The target is a DUF7832 domain-containing protein, possibly just one domain of it: MKFDDATWHSEGTFPADLPPEAGATHIGIFLTWLIRSQHLTDQLFATAEDDIFAVQAGTMSGAEFLLTWFDGQLTDTPLSRTGADFTMAYYEGAGGDVTFIADYADAFSDDPDIDTLYRVPDTQESYEKVAAVISYRFEQWQHAGRPPFLS

The starting design is a 75-residue minibinder: SDEKLKLVREKFDEFKKELKKIFDEADDDDDEDELEEKISKQLRKYKDSLPPSDRFAFVFLAVKEIKKALKERKQ

Structure prediction before any mutation:
Amino acid sequence: MKFDDATWHSEGTFPADLPPEAGATHIGIFLTWLIRSQHLTDQLFATAEDDIFAVQAGTMSGAEFLLTWFDGQLTDTPLSRTGADFTMAYYEGAGGDVTFIADYADAFSDDPDIDTLYRVPDTQESYEKVAAVISYRFEQWQHAGRPPFLS
Amino acid sequence: SDEKLKLVREKFDEFKKELKKIFDEADDDDDEDELEEKISKQLRKYKDSLPPSDRFAFVFLAVKEIKKALKERKQ
């Protein structure tokens, strides 16, 4: 299952003044949460250990990790079962009305310098604006019995 | 580009009309959760009508409009 791809964004309604890597920022922010919350496979951890520690420490962004290790693609392959099931339920919204993209949009909707979500900077500050809501949705999903989507 | 934004703007304009209808048909006794459910269903419908590459731009516009409309209803 492929949930997102940085190239889908750079080929769409993407600002001409931004580098194509700006299509990876939101994907990388979600991936940072997955990494810090221990939702990767043991196989990936054994292969990419130093860079996983760098993301946890904040010296490498999740977008940099995504581009380096996953060719800009967020898929279920490197995720634990729990991480993949949550991403399916929340990131894509497999028929659900509560989605990561809507929560991400809400987090930056009041910032006058953000006229498109692609201008959200790839920083720890941007991650921190979203991380709490991702964690809240994960707890909601778990307490609801891990449904296939959030409502 | 401006040409790619045209489709997003057309879908957003349609979404705004549906959003207005939802609020116009709501009575004062509707709870906010029921209203949000109706809004969320329309948001997903219009988002899913767009290519994946255009959904991000649409959702940002839609979320801003929803927040504006909810604030105006409470005033």

Nothing here is measured: all structures and binding outcomes are computational predictions.

The binder sits mainly on its third helix. Its Phe56 lies among target His9, His26, Ile101, Tyr104, Leu117 and Tyr118, while its Val59, Phe60 and Val63 cover target Ile101, Ala102, Ala105, Leu117 and their neighbours. Binder Lys67 pairs with target Asp106 and Asp110. The first helix meets target Gly12 and Thr13, and the second meets the target loop around Asp97. Each variant is built on the best design so far, the parent sequence, and compared with it.

Binder Ser40 rests on target Asp97, and binder Ser53 grazes target Trp8, Gly12, Thr13 and Tyr118. With serine 40 to alanine and serine 53 to glycine, which way would binding move?

Result: Upward, the prediction says, and this becomes the parent sequence. Ala40 stays on target Asp97, while target Thr13 gains hydrogen bonds to binder Gly53 and Asp54 and contact with binder Ala57. Losing the side chain at 53 may let the helix settle closer, though neither change is tested alone.

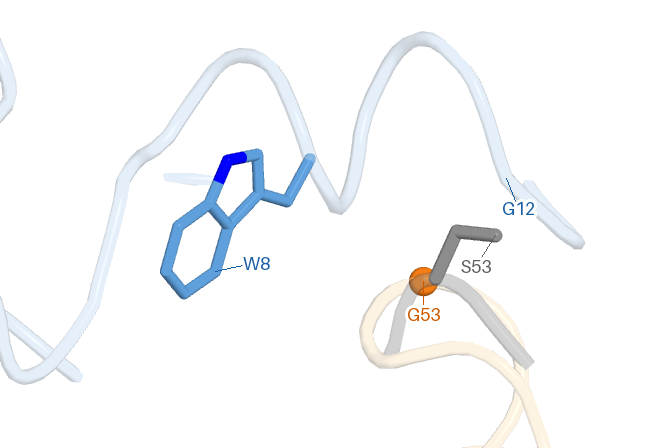
Serine 53 to glycine near target Trp8 and Gly12, with the old residue gray, the new orange and the target blue. Throughout, dashed lines are the polar contacts of just the one model drawn; the discussion ignores those that don't recur across predictions.

Binder Ala40 touches target Asp97, and binder Val63 lies against target Ala105 and Asp106. Do alanine 40 to serine and valine 63 to lysine make a better binder?

Result: No, a far worse one is predicted. Lys63 forms a salt bridge with target Asp106, but binder Lys67 loses its own, and binder Gly53 loses its bond to target Thr13. A charge may be poorly suited to lying over target Ala102 and Ala105, although the serine could contribute.

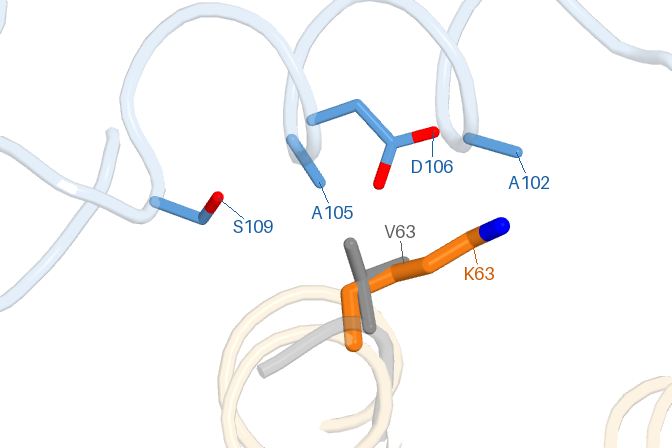
Valine 63 to lysine beside target Ala102, Ala105 and Asp106.

Binder Val59 touches target Ile101, and binder Phe60 nestles among target Ala105, Phe108, Ser109 and Ile114 through Leu117. Would valine 59 to glutamine with phenylalanine 60 to methionine be an upgrade?

Result: No, a large predicted downgrade, with no reliable placement on the target. A polar amide and the loss of a broad, rigid ring probably disrupt the hydrophobic centre of the interface.

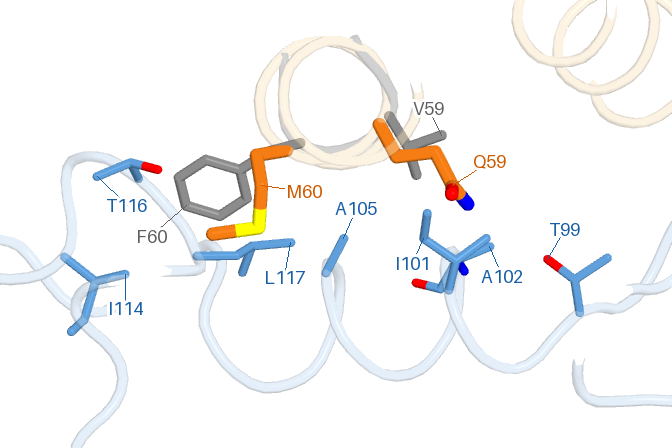
Valine 59 to glutamine and phenylalanine 60 to methionine, overlaid on the parent's pose near target Ile101 and Leu117.

Binder Phe56 contacts target His26, Ile101, Tyr104, Leu117 and Tyr118, binder Ala57 meets target Thr13, and binder Lys74 has no lasting partner. What is the impact of phenylalanine 56 to leucine, alanine 57 to leucine and lysine 74 to alanine?

Result: Positive, as modelled, and all three carry forward. Leu56 keeps those contacts except target Tyr104, Leu57 stays on target Thr13, and Ala74 remains unengaged. Leucine may fit the pocket more easily at 56 or cover more surface at 57, but the credit cannot be divided.

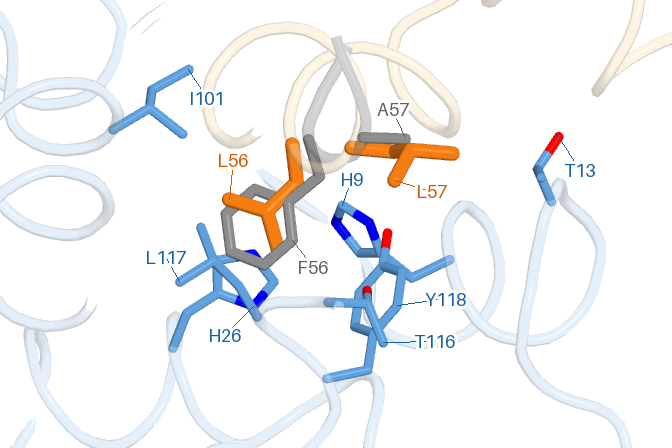
Phenylalanine 56 to leucine and alanine 57 to leucine, with target Thr13, His26 and Leu117.

Binder Arg55 forms a salt bridge with target Glu92, and binder Val63 covers target Ala105 and Asp106. Would binding suffer from arginine 55 to threonine and valine 63 to threonine?

Result: Yes, it is expected to suffer. Thr55 has no stable contact, while Thr63 keeps valine's neighbours. Threonine resembles valine in shape, so the cost may lie in placing a hydroxyl against target Ala105, though the lost salt bridge could matter too.

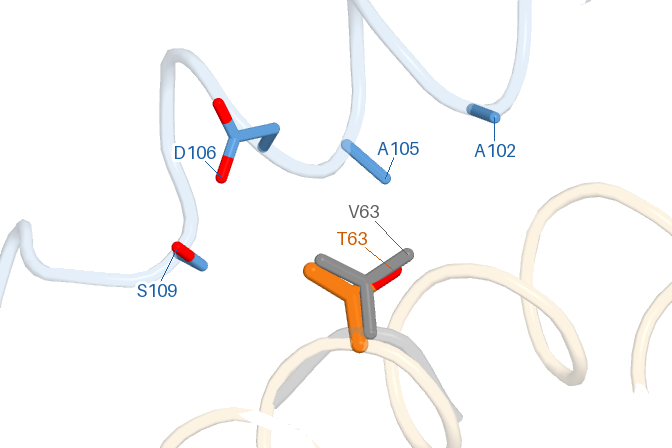
Valine 63 to threonine against target Ala105 and Asp106.

In the first helix, binder Lys4 bonds to the backbone of target Glu11 and touches Gly12. Binder Leu56 fills the pocket of target His26, Ile101, Leu117 and Tyr118. Where would lysine 4 to glutamate and leucine 56 to histidine send binding?

Result: Sharply downward, by prediction. Glu4 only skims the target. His56 hydrogen-bonds to target Asp4 and His26 but leaves Leu117 and Tyr118, and binder Phe60 shifts its contacts. The new polar bonds apparently fail to repay what is lost.

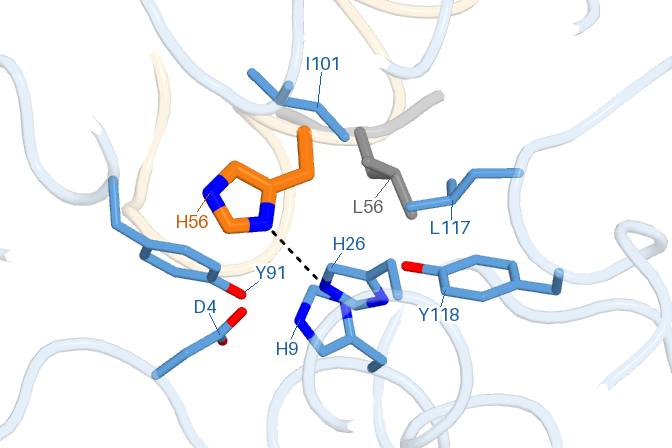
Leucine 56 to histidine among target Asp4, His26, Leu117 and Tyr118.

Binder Lys4 and Leu57 lie along target Glu11 to Thr13, while binder Lys67 pairs with target Asp106 and Asp110 and bonds to Ser109. Do lysine 4 to arginine, leucine 57 to phenylalanine and lysine 67 to tryptophan improve the binder?

Result: No, predicted binding is about the same, so the parent sequence stays. Arg4 brushes target Gly12, Phe57 remains on target Thr13, and Trp67 lies against target Asp106 and hydrogen-bonds to it. New packing may offset the missing salt bridges.

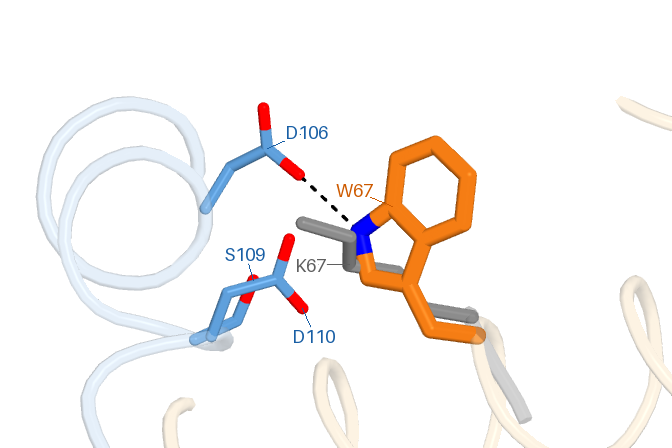
Lysine 67 to tryptophan near target Asp106, Ser109 and Asp110.

Binder Ser1 grazes target Thr13, binder Arg44 lies on target Gly95 and Gly96 and pairs with Asp97, and binder Pro52 touches target Trp8. Suppose the changes are serine 1 to leucine, arginine 44 to threonine and proline 52 to valine: is that an upgrade?

Result: No, more of a wash in the prediction, and none is kept. Leu1 and Thr44 hardly reach the target, and Val52 stays on target Trp8. The salt bridges to target Asp97 and Glu92 disappear, suggesting that neither is essential.

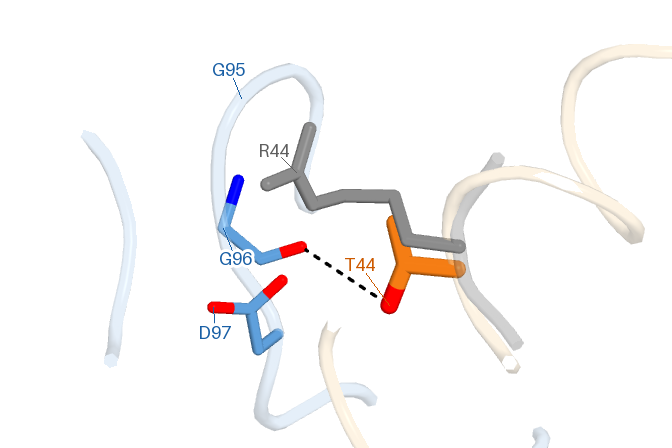
Arginine 44 to threonine beside target Gly95, Gly96 and Asp97.

In the second helix, binder Glu36 has no persistent target contact, and binder Lys47 just reaches target Glu92. How would glutamate 36 to arginine and lysine 47 to methionine affect binding?

Result: Positively, as computed, giving a new parent sequence. Arg36 stays unengaged and Met47 only brushes target Thr99, so their own contacts do not explain it. The effect may be indirect: binder Arg44 trades its salt bridge for hydrogen bonds to the backbone of target Glu92, Gly93 and Gly96.

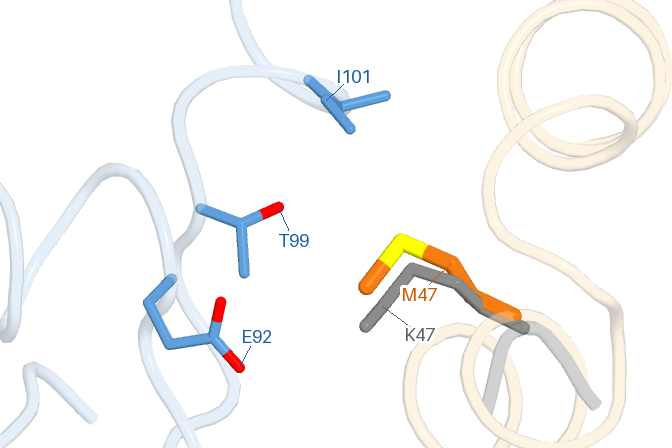
Lysine 47 to methionine near target Glu92, Thr99 and Ile101.

Binder Leu56 and Phe60 flank target Leu117, also covering target Ile101 and Ala105 respectively. Would leucine 56 to lysine and phenylalanine 60 to lysine hurt binding?

Result: Yes, predicted binding suffers badly, and no dependable bound arrangement emerges. The likely cause is the cost of stripping water from charged groups to bury them in a hydrophobic patch.

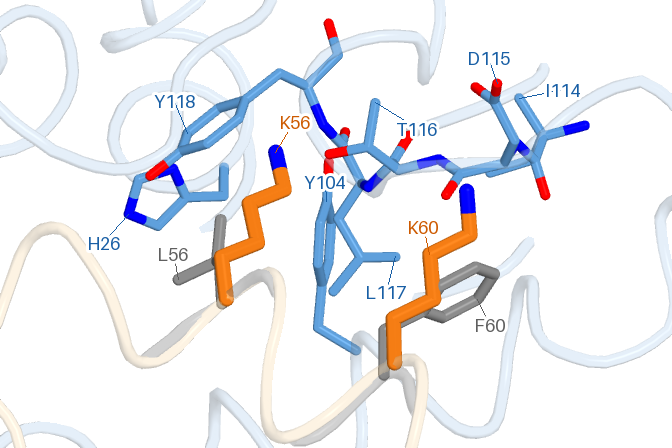
Leucine 56 to lysine and phenylalanine 60 to lysine, overlaid on the parent's pose near target His26, Ile114 and Leu117.

Binder Arg44 holds the backbone around target Gly93, binder Pro52 meets target Trp8, and binder Leu56 occupies its pocket by target Ile101. Which way would binding go with arginine 44 to alanine, proline 52 to tyrosine and leucine 56 to phenylalanine?

Result: Downward, the prediction suggests. Tyr52 adds contacts with target Asp4 and His9, and Phe56 reaches target Tyr104. However, Ala44 cannot replace arginine's bonds, and binder Gly53 and Asp54 lose bonds to target Tyr118 and Thr13 respectively. The larger rings may push this end of the helix out of place.

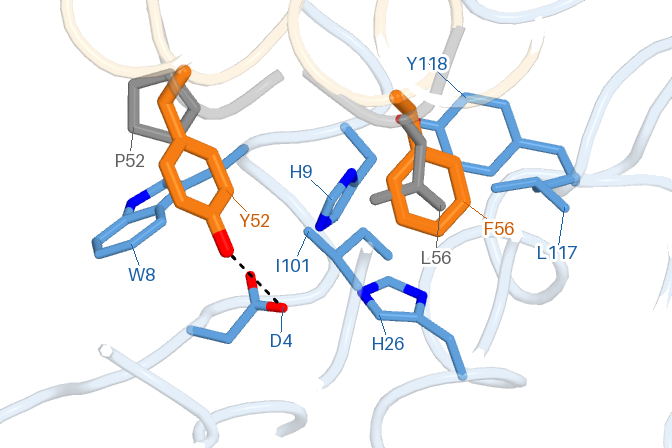
Proline 52 to tyrosine and leucine 56 to phenylalanine among target Asp4, Trp8 and His26.

The backbone of binder Gly53 bonds to target Tyr118, which binder Leu56 also touches, while binder Arg44 grips the target loop. Do arginine 44 to asparagine, glycine 53 to valine and leucine 56 to asparagine yield a better binder?

Result: No, a much worse one by prediction, with no trustworthy pose. Valine plausibly crowds a tight spot, while asparagine at 56 puts a polar group in a largely nonpolar pocket.

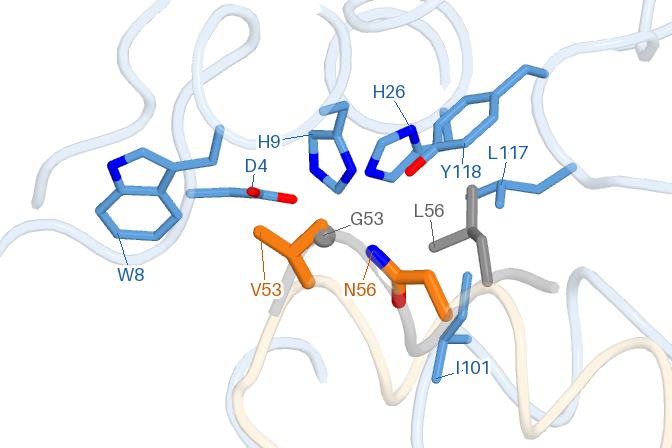
Glycine 53 to valine and leucine 56 to asparagine near target Trp8, Ile101 and Tyr118.

Binder Leu43 skims target Ala102, binder Arg44 bonds to target Glu92, Gly93 and Gly96, and binder Gly53 bonds to target Tyr118. Would leucine 43 to tryptophan, arginine 44 to histidine and glycine 53 to serine be an upgrade?

Result: No, a computed downgrade. Trp43 settles on target Ala102, but binder Val59 loses that contact. His44 bonds only to target Gly96, and Ser53 makes only glancing contacts. The lost hydrogen bonds may outweigh the added bulk.

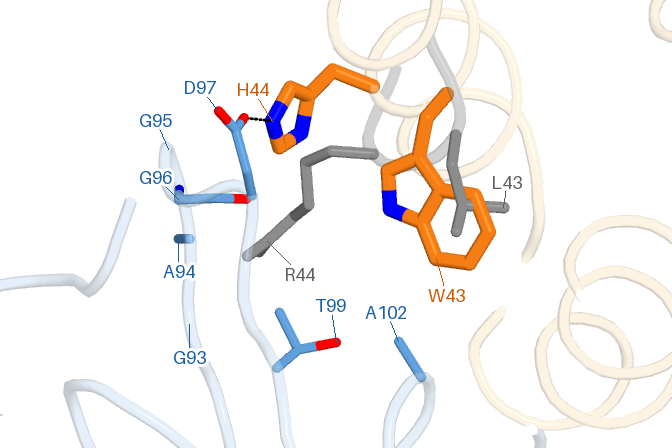
Leucine 43 to tryptophan and arginine 44 to histidine beside target Gly96 and Ala102.

Binder Pro52 and Gly53 meet target Trp8 and Tyr118 respectively, and binder Val59 covers target Ile101 and Ala102. What is the effect of proline 52 to leucine, glycine 53 to arginine and valine 59 to glutamine?

Result: Strongly negative, as predicted, and the binder cannot be placed with confidence. Crowding at 53 and polarity at 59 are both plausible causes, echoing earlier variants.

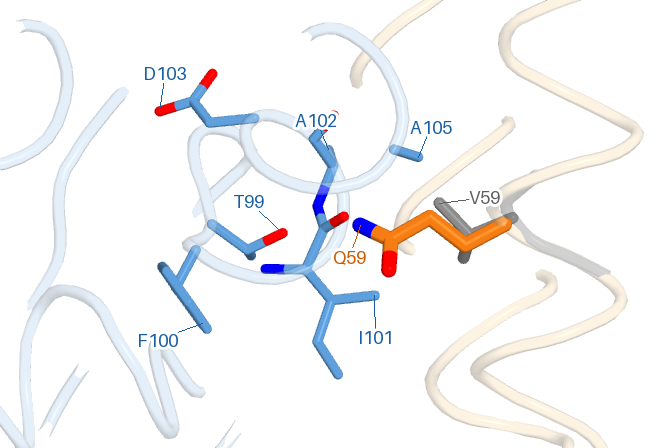
Valine 59 to glutamine, overlaid on the parent's pose near target Ile101 and Ala102.

Binder Lys41 lightly touches target Asp97, and binder Lys64 rests on target Ser109. Would binding suffer with lysine 41 to glutamate and lysine 64 to tyrosine?

Result: Yes, modelled binding declines. Glu41 remains at the fringe of target Asp97, and Tyr64 only grazes target Ser109. These contacts explain little, but a more negative binder may be less suited to this acidic surface.

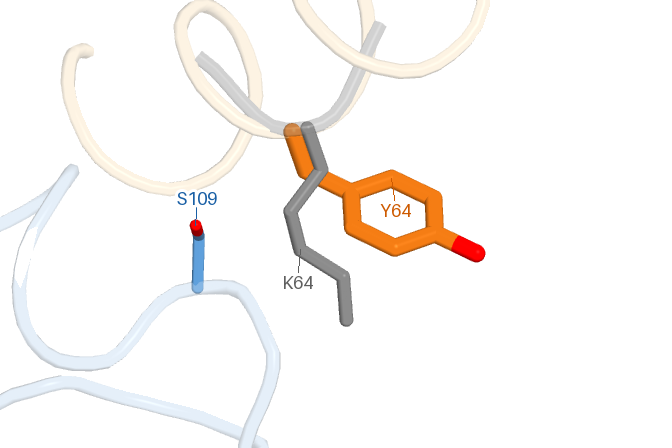
Lysine 64 to tyrosine beside target Ser109.

Binder Leu56 contacts target His26, Ile101, Leu117 and Tyr118, and binder Val59 contacts target Ile101 and Ala102. In which direction would leucine 56 to proline and valine 59 to glutamate move binding?

Result: Downward is the prediction. Pro56 touches only target His9 and Ile101, while Glu59 keeps valine's contacts and adds a hydrogen bond to target Thr99. That bond probably cannot make up for an underfilled pocket, proline's strain on the helix or a charge beside nonpolar residues.

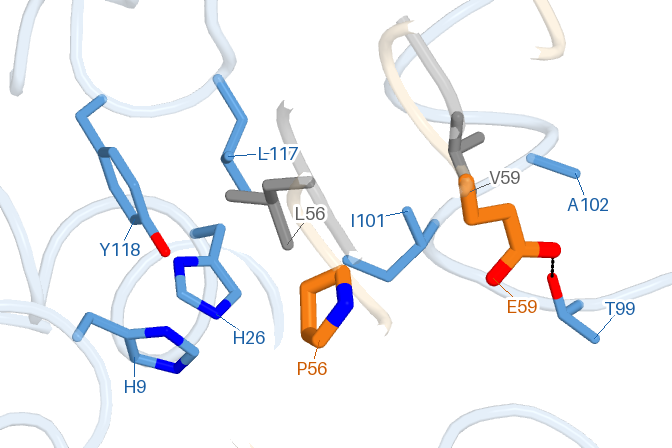
Leucine 56 to proline and valine 59 to glutamate among target His9, Thr99 and Ile101.

The best design carries serine 40 to alanine, serine 53 to glycine, phenylalanine 56 to leucine, alanine 57 to leucine, lysine 74 to alanine, glutamate 36 to arginine and lysine 47 to methionine. It is predicted to bind far better than the start, with a confidently modelled interface.

Its sequence is: SDEKLKLVREKFDEFKKELKKIFDEADDDDDEDELREKIAKQLRKYMDSLPPGDRLLFVFLAVKEIKKALKERAQ

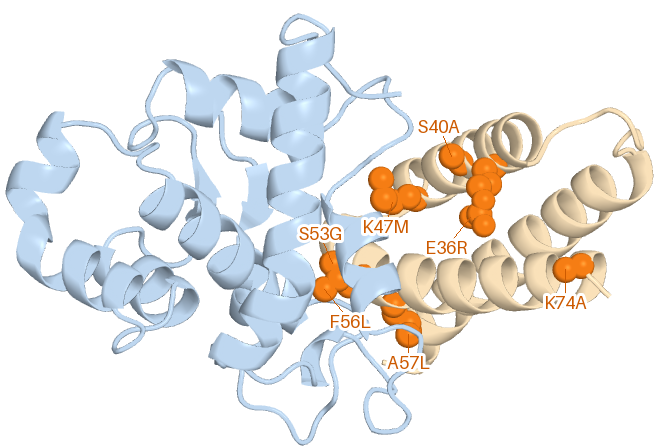
The final complex, with the target pale blue, the binder pale orange and side chains that differ from the start as orange spheres.

What does this target want from a binder? The predictions favor a helix with a hydrophobic face: leucine at 56 for the pocket of target His26, Ile101, Leu117 and Tyr118, phenylalanine at 60 between target Ala105 and Leu117, and compact valines at 59 and 63. They also favor glycine at binder position 53, where the backbone approaches target Thr13 and Tyr118. Because changes come in groups, each preference is an inference.

Around that core, the favored design has binder Arg44 bonding to the target's backbone and keeps lysines near the target's acidic residues. Binder positions 57 and 67 appear to tolerate aromatic rings, and individual salt bridges at the rim seem replaceable. The predictions argue against charged or polar side chains at binder positions 56, 59, 60 and 63, proline at 56, bulk at 53 and extra negative charge facing the target, even when a change brings a new hydrogen bond.